# Side-chain recognition between a minibinder and a universal stress protein

The target is the universal stress protein in QAH/OAS sulfhydrylase 3'region-like, from Neoheterodontei.

Target sequence: MATPEEKRIVVIATDGSDHSDYAFDYYLQHVRKENDSVCLVNVPESYDLTLASPATVDSIVKDLKKKLKIIEDKSAKKIQENKLHGKFRTGQGKPGEVICQLAKEEKADLIVIGTRGLGKIRRTFLGSVSDFVVHHADMPVLVCRQETKGKHDDKEKQQKEKQQKKA

Starting binder sequence: QFSFEYNFSLSPEERAAQRRRIRAELHRAIAALGGNSAEIRRIMRYLQDRFHAEAHIPGKTEPQREFRAFLNELINDVILALL

Folding the sequences together gives this model.
Amino acid sequence: MATPEEKRIVVIATDGSDHSDYAFDYYLQHVRKENDSVCLVNVPESYDLTLASPATVDSIVKDLKKKLKIIEDKSAKKIQENKLHGKFRTGQGKPGEVICQLAKEEKADLIVIGTRGLGKIRRTFLGSVSDFVVHHADMPVLVCRQETKGKHDDKEKQQKEKQQKKA
Amino acid sequence: QFSFEYNFSLSPEERAAQRRRIRAELHRAIAALGGNSAEIRRIMRYLQDRFHAEAHIPGKTEPQREFRAFLNELINDVILALL
């Protein structure tokens, strides 16, 4: 097997949202080691297409290609601009399951994930995707939570910070 | 030329193994097509026709509901291959 020795492999979940961008920036600023190899992972939306017409399927494929191209190009640019060694991967299925499976395949040492861009549940401590990943991943998980507004959320903020430290 | 048989009478664990095997067969068939969009779309048509013939009405049993969901999962796998 010809894997790089002494290399740390980091899977970073991305969907092009501000929350996943924040997670990537946090990794760059506070977590990155010189010889890291990154794998940026995107999980495209799934649709119920069992009864869709061929025209509807073609339209959805076109839209998904456009969205995926944007995320892939943005990911490639991030890798190049920051002089990272890395690649971009996609997978189909439930996002948390796909992220965990791809991290296992890559033999990742760390998963980095945001909280809201990958699940749109605003009021939960963790988004559904990051919650799944924290509970099912075979390696450490860093959950990067973007700062919330308002002082009324201090107790929730403290709980989320405890979870990030445990991941 | 992708196609498959499906046995609804198996135990839950055996049905899951069957689904994993069929999914692996689908991925191998797609890989063998080397990005040929027309042939990959024919697999899509096969899966949709299979759904219409066998699973388009929500089933009353767990194996039937599982199969409907499974066909949709396979269709989304084919979409990913077209991307």
């Amino acid at each position: 097997m010809a894997t790089p020795e002494e290399k740390r492999i980091v899977v970073i979940a991305t969907d092009g949202s501000d929350h996943s961008d924040y997670a990537f920036d946090y990794y760059l600023q506070h977590v990155r080691k010189e010889n890291d190899s990154v794998c940026l992972v995107n999980v495209p939306e799934s649709y119920d297409l069992t009864l869709a017409s061929p025209a509807t399927v073609d339209s959805i494929v076109k839209d998904l290609k456009k969205k995926l191209k944007i995320i892939e190009d943005k990911s490639a640019k991030k890798i190049q601009e920051n002089k990272l060694h890395g690649k971009f991967r996609t997978g189909q299925g439930k996002p948390g399951e796909v992220i965990c499976q791809l991290a296992k395949e890559e033999k990742a040492d760390l998963i980095v994930i945001g909280t809201r861009g990958l699940g749109k549940i605003r009021r939960t401590f963790l988004g559904s995707v990051s919650d799944f990943v924290v509970h099912h991943a075979d390696m450490p998980v860093l959950v990067c939570r973007q700062e919330t507004k308002g002082k009324h959320d201090d107790k929730e903020k403290q709980q989320k910070e405890k979870q990030q430290k445990k991941a | 030329q992708f196609s498959f048989e499906y046995n609804f009478s198996l135990s839950p664990e055996e049905r899951a193994a069957q689904r994993r095997r069929i999914r692996a067969e689908l991925h191998r068939a797609i890989a063998a097509l080397g990005g040929n969009s027309a042939e990959i779309r024919r697999i899509m048509r096969y899966l949709q026709d299979r759904f219409h013939a066998e699973a388009h009405i929500p089933g009353k049993t767990e194996p039937q509901r599982e199969f409907r969901a499974f066909l949709n999962e396979l269709i989304n796998d084919v979409i990913l291959a077209l991307l």

Every structure and every effect on binding described here comes from computation rather than experiment.

## Helices 2 and 3 along the target loop

The first design combines F51H in binder helix 2 with I75V in helix 3, and its predicted affinity is about that of the starting sequence. F51 lies against target T50 and L51; histidine gives up L51 but hydrogen-bonds to T50. The shorter V75 keeps target L49 and loses T50. The new bond and added packing elsewhere may offset these losses. The start remains the parent sequence, which changes only when a design outranks it.

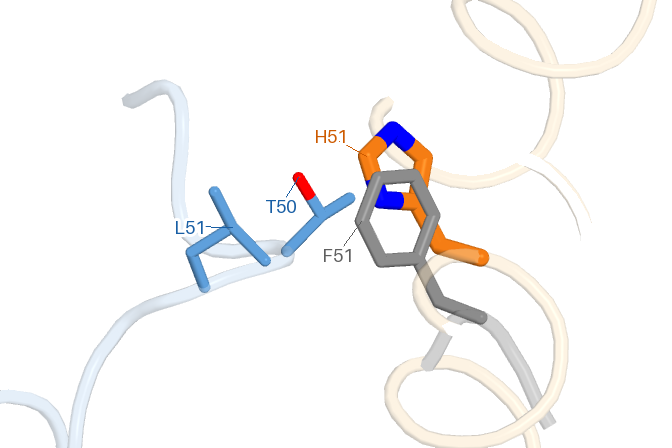
Binder replacement F51H beside target T50 and L51, with the old side chain gray, the new one orange and target residues blue. Only one of the repeated predictions is pictured each time, with dashes for its possible hydrogen bonds; the text counts only contacts that most of the models share.

Pairing F51T with L82Y, at the end of helix 3, lowers predicted affinity. Threonine touches target T50 but not L51. Tyrosine still meets target V61, but the hydrogen bond from its backbone to target K65 disappears, as does that from binder Q48 to target L49. Neither replacement can be blamed alone.

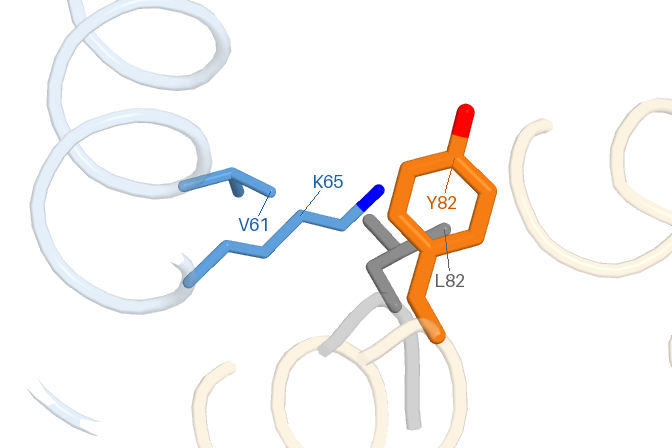
Binder L82Y with target V61 and K65.

With R23K in helix 1 and R45A in helix 2, the rank is essentially unchanged. The arginines only graze target Q92 and P54, respectively, and their replacements make no lasting contact, suggesting that both positions are peripheral.

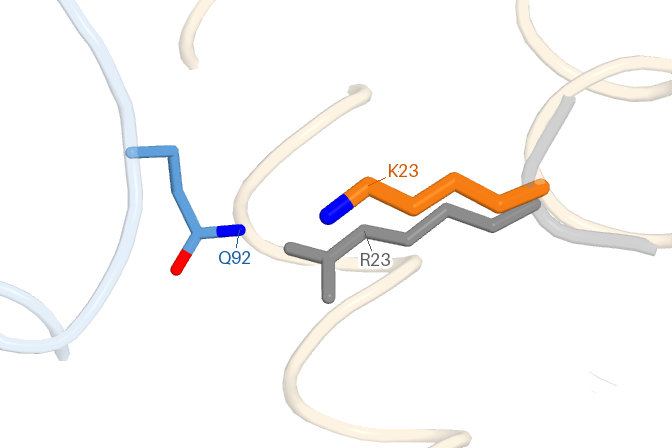
Binder R23K with target Q92.

The design carrying R23D and N72V also ranks level with the parent sequence. D23 has no stable partner. On helix 3, N72 hydrogen-bonds to the backbone of target Y47 and L49, which valine's hydrocarbon side chain cannot do; it merely brushes target D48 and T50. The contacts do not explain why this loss is tolerated.

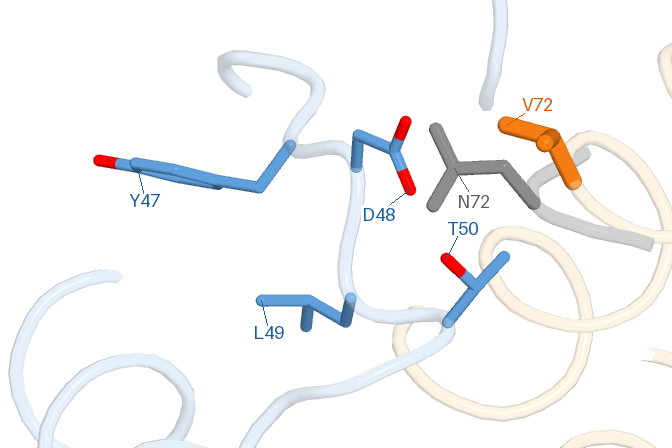
Binder N72V with target Y47, D48, L49 and T50.

A design with M44L in helix 2 and N76L in helix 3 is predicted to bind worse. In the parent sequence, M44 hardly reaches target V57, whereas N76 rests against target S46 and Q92 and hydrogen-bonds to the Y47 backbone. Losing that amide is a plausible cause, but the replacements come together, and the new complex is too uncertain for its contacts to be read.

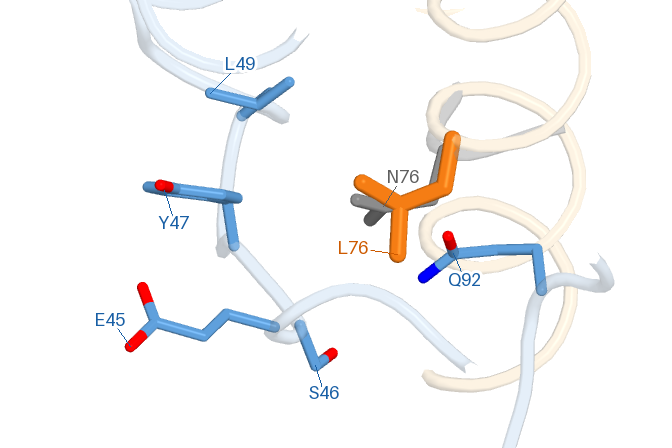
Binder N76L with target residues including S46, Y47 and Q92.

Q48M and I79V together leave predicted affinity about the same. On helix 2, methionine exchanges glutamine's hydrogen bonds to the backbone of target L49 and A52 for packing against S53 and V57. On helix 3, valine retains target V61 but loses L49. New nonpolar contact may compensate for the lost bonds.

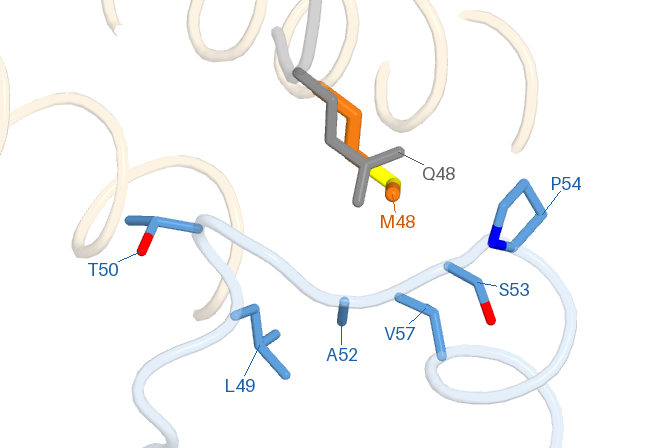
Binder Q48M with target residues including L49, A52, S53 and V57.

F51N alone has little effect on rank. Like histidine, asparagine loses target L51 and hydrogen-bonds to T50, so an aromatic ring appears dispensable here.

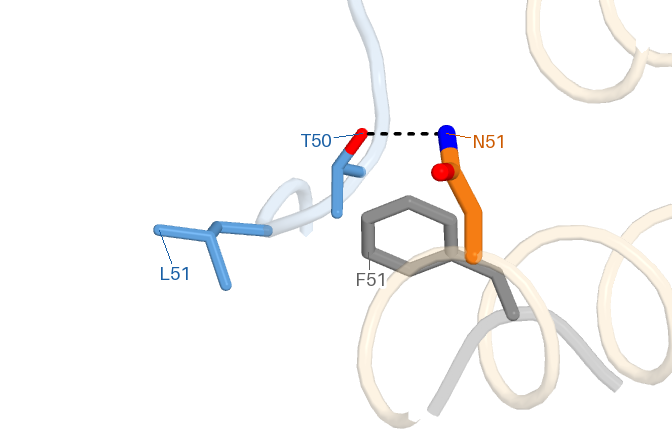
Binder F51N with target T50 and L51.

## Helix 3 and the C-terminus

The I79T design is predicted to bind about as well as the parent sequence. Isoleucine spans target L49 and V61, while the smaller, more polar threonine reaches only L49. Binder L82 loses its backbone bond to target K65, but binder L83 picks up V61, perhaps making up some of the difference.

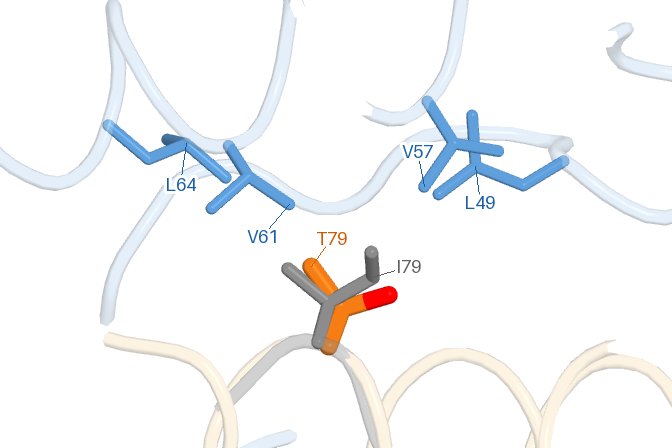
Binder I79T with target L49, V57, V61 and L64.

When R68L and L80F enter helix 3 together, predicted affinity increases. Leucine at binder position 68 forfeits the salt bridge to target D48 and finds no steady partner. F80 keeps the contacts of L80 with target P44, G91 and Q92 and extends to T90. A broad ring plausibly suits this surface, where proline and glycine allow close approach, although the pairing prevents separate credit. Despite some packing lost elsewhere, both replacements pass into the parent sequence.

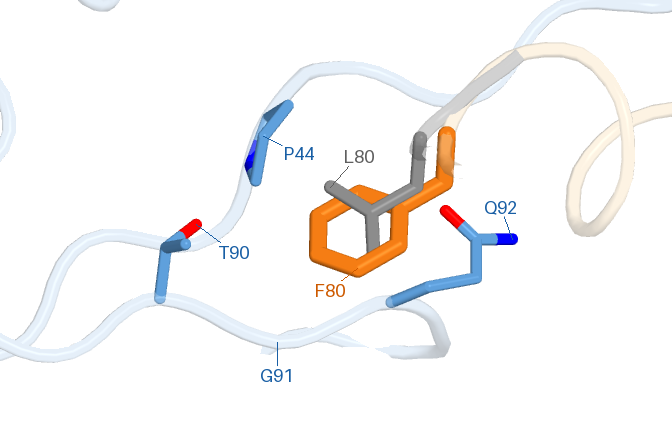
Binder L80F with target P44, T90, G91 and Q92.

F80G is expected to reduce affinity. Glycine's backbone hydrogen-bonds to target Q92, and binder E73 gains a salt bridge to target K94, but all the ring's packing is gone. These polar contacts seem a poor substitute for the surface the ring covers.

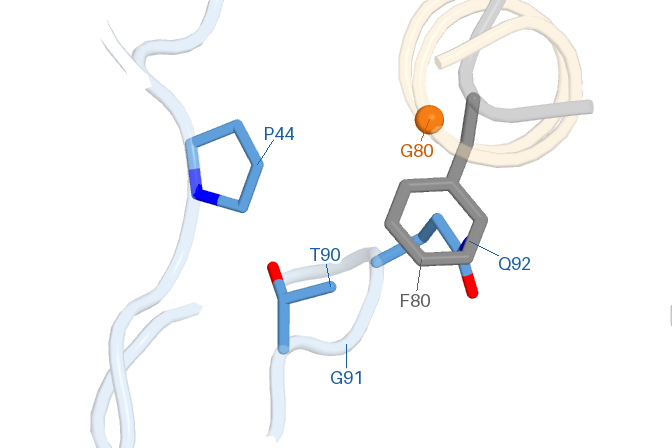
Binder F80G with target P44, T90, G91 and Q92.

At the binder's last residue, L83F ranks lower. Leucine nestles among target P44, V61, L64, K65 and L68. Phenylalanine adds a hydrogen bond from its backbone to K65 but loses P44 and V61, suggesting that a rigid ring fits here less well than a branched aliphatic chain.

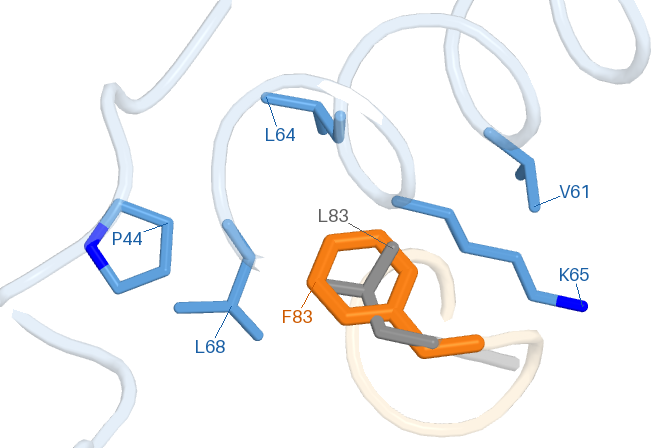
Binder L83F with target P44, V61, L64, K65 and L68.

## Around target L49 and T50

The F51S design is predicted to bind better. In the parent sequence the ring now lies only against target T50, and serine instead hydrogen-bonds to that residue's backbone. Binder H52 gains a bond to the target A52 backbone, binder A55 meets target L51, and binder L68 meets target T50, while some other contacts with L49 and T50 lapse.

A small side chain may let the target loop settle differently against helix 2. Polarity alone seems insufficient: histidine, threonine and asparagine bring no predicted gain in their designs, though those have an earlier parent sequence. S51 is carried forward.

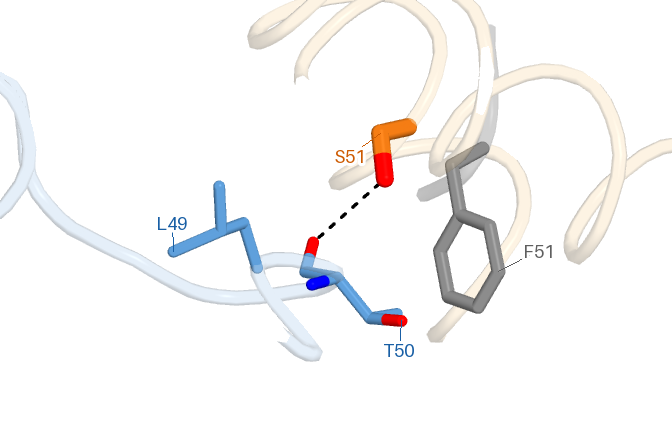
Binder F51S with target L49 and T50.

Predicted affinity is higher with I75M. Both side chains contact target L49, but with methionine present, binder I79 also reaches L49, while binder L83 loses target L68. The flexible, unbranched chain may let helix 3 enclose L49 more snugly. M75 joins the parent sequence.

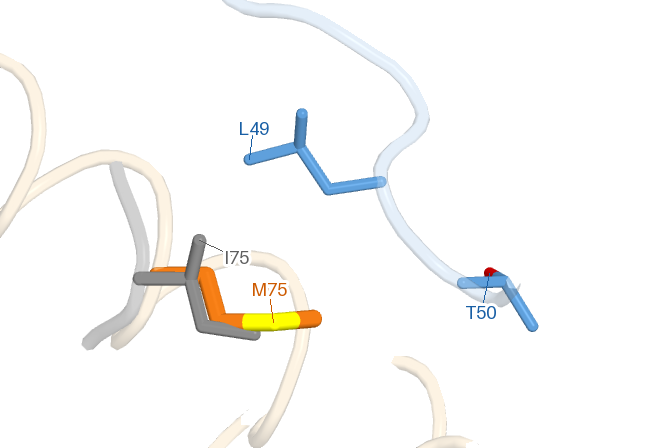
Binder I75M with target L49 and T50.

## The hydrophobic patches and their margins

With F80V, predicted affinity decreases. Valine holds target P44 and Q92 but falls short of T90 and G91. Together with the glycine variant, this suggests that the position needs reach as well as hydrophobicity.

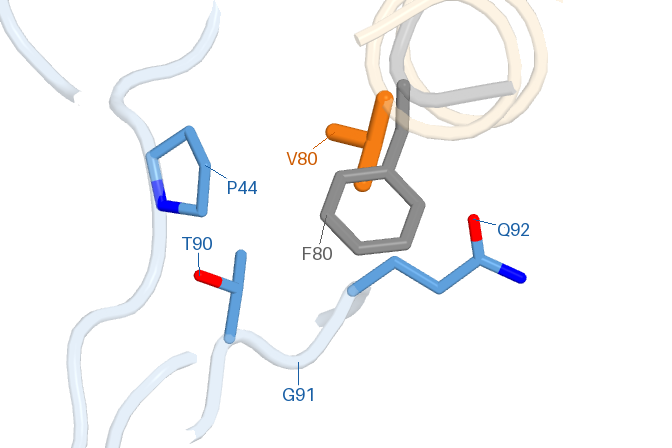
Binder F80V with target P44, T90, G91 and Q92.

The combination of H52L and L82F ranks lower. On helix 2, leucine preserves packing against target L51 but cannot make histidine's hydrogen bond to the A52 backbone. F82 still touches target V61, while binder L83 shifts from V61 to target L68. Either the missing bond or the altered terminal packing could be responsible.

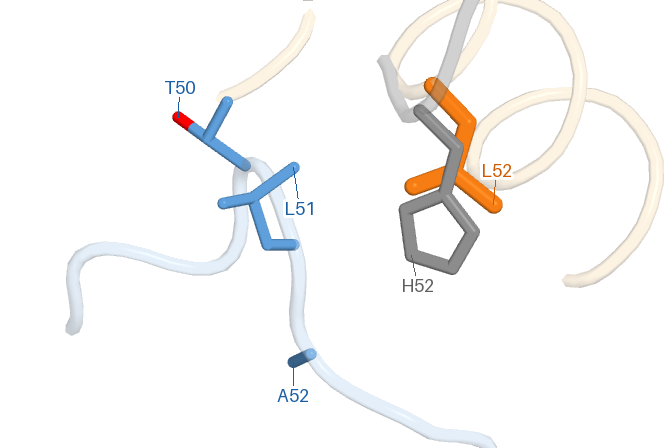
Binder H52L with target T50, L51 and A52.

Introducing I79V with L83A makes no appreciable difference to predicted affinity. V79 keeps target V61 and loses L49, V57 and I60; A83 keeps target L64 and K65 and loses P44 and V61. Binder N72 gains a hydrogen bond to the target T50 backbone, but the contacts do not fully account for this tolerance.

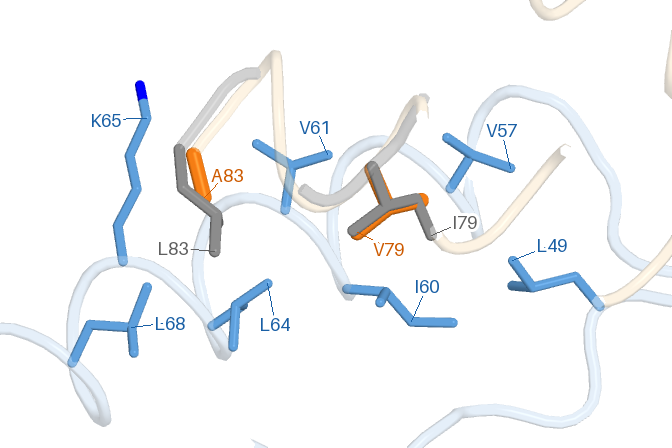
Binder I79V and L83A with target residues including L49, V57, I60, V61, L64 and K65.

D77Y, on helix 3, ranks alongside the parent sequence. Aspartate only skims target Q92, whereas tyrosine rests against it. Extra contact with this polar side chain apparently adds little.

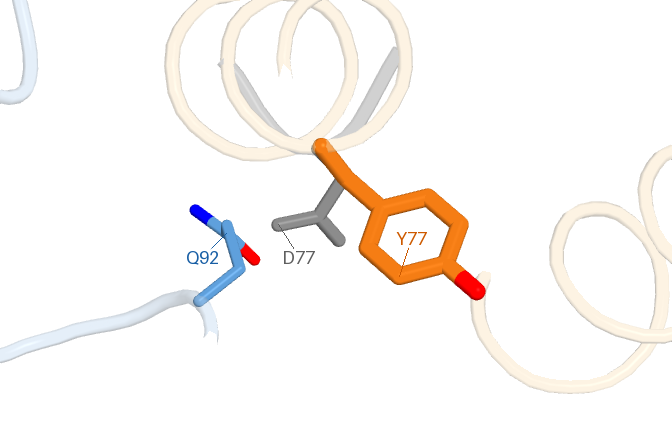
Binder D77Y with target Q92.

M75I combined with I79M is expected to reduce affinity. I75 still meets target L49, and M79 adds target Y47 and L64 to the residues that isoleucine touches, while binder Q48 loses its bond to the target S53 backbone. Reversing the favorable I75M replacement probably contributes, and the separate effect of M79 is unknown. Wider contact does not ensure a higher rank.

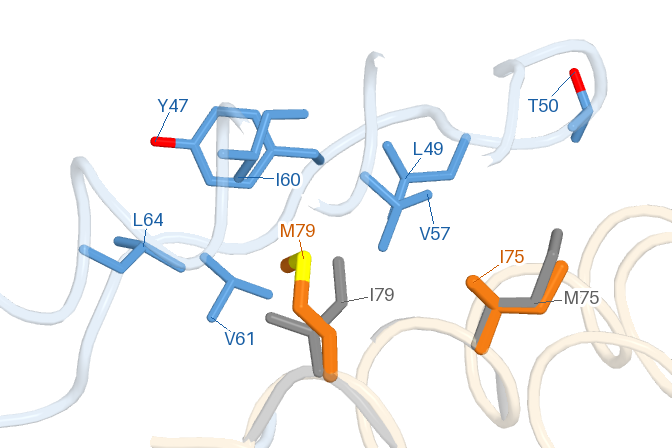
Binder I79M and M75I with target Y47, L49, T50, V57, I60, V61 and L64.

## The interface as a whole

The best design carries F51S, R68L, I75M and L80F. It is predicted to bind far better than the starting sequence, and its interface is modelled with confidence.

Final binder sequence: QFSFEYNFSLSPEERAAQRRRIRAELHRAIAALGGNSAEIRRIMRYLQDRSHAEAHIPGKTEPQREFLAFLNELMNDVIFALL

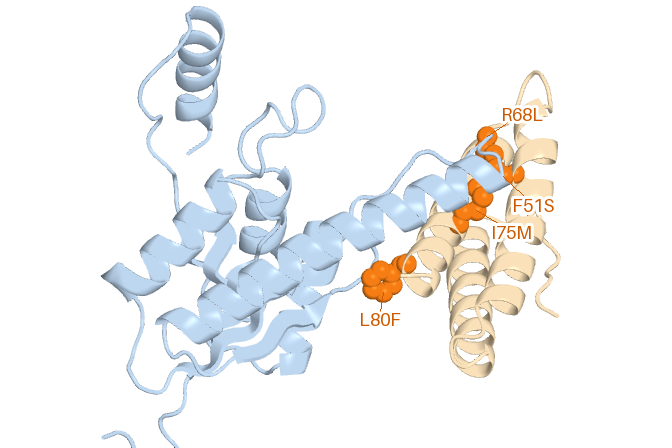
The final complex, with the target pale blue, the binder pale orange and side chains that differ from the start as orange spheres.

The predictions favor a binder that combines nonpolar packing with hydrogen bonds to the target's loop backbone. On helix 3, they favor a large aromatic residue at position 80, covering target P44 and T90 to Q92, and methionine at 75 against target L49. Aliphatic residues at binder positions 79, 82 and 83 meet the target helix around V61, with some tolerance for smaller side chains at 79 and 83.

Along the target loop, the preferred residue at binder position 51 is a small serine, bonded to the T50 backbone. Binder Q48, H52, N72 and N76 supply further backbone hydrogen bonds. Designs replacing Q48 or N72 hold their rank, whereas those placing leucine at 52 or 76 rank lower, each alongside a second replacement. Binder R41 retains its salt bridge to target D58, but the one from binder position 68 appears dispensable.

The predictions argue against shrinking binder F80 or placing phenylalanine at 83. Less firmly, since the evidence comes from paired replacements, they also disfavor aromatic rings at 82 and the removal of hydrogen-bonding side chains at 52 and 76.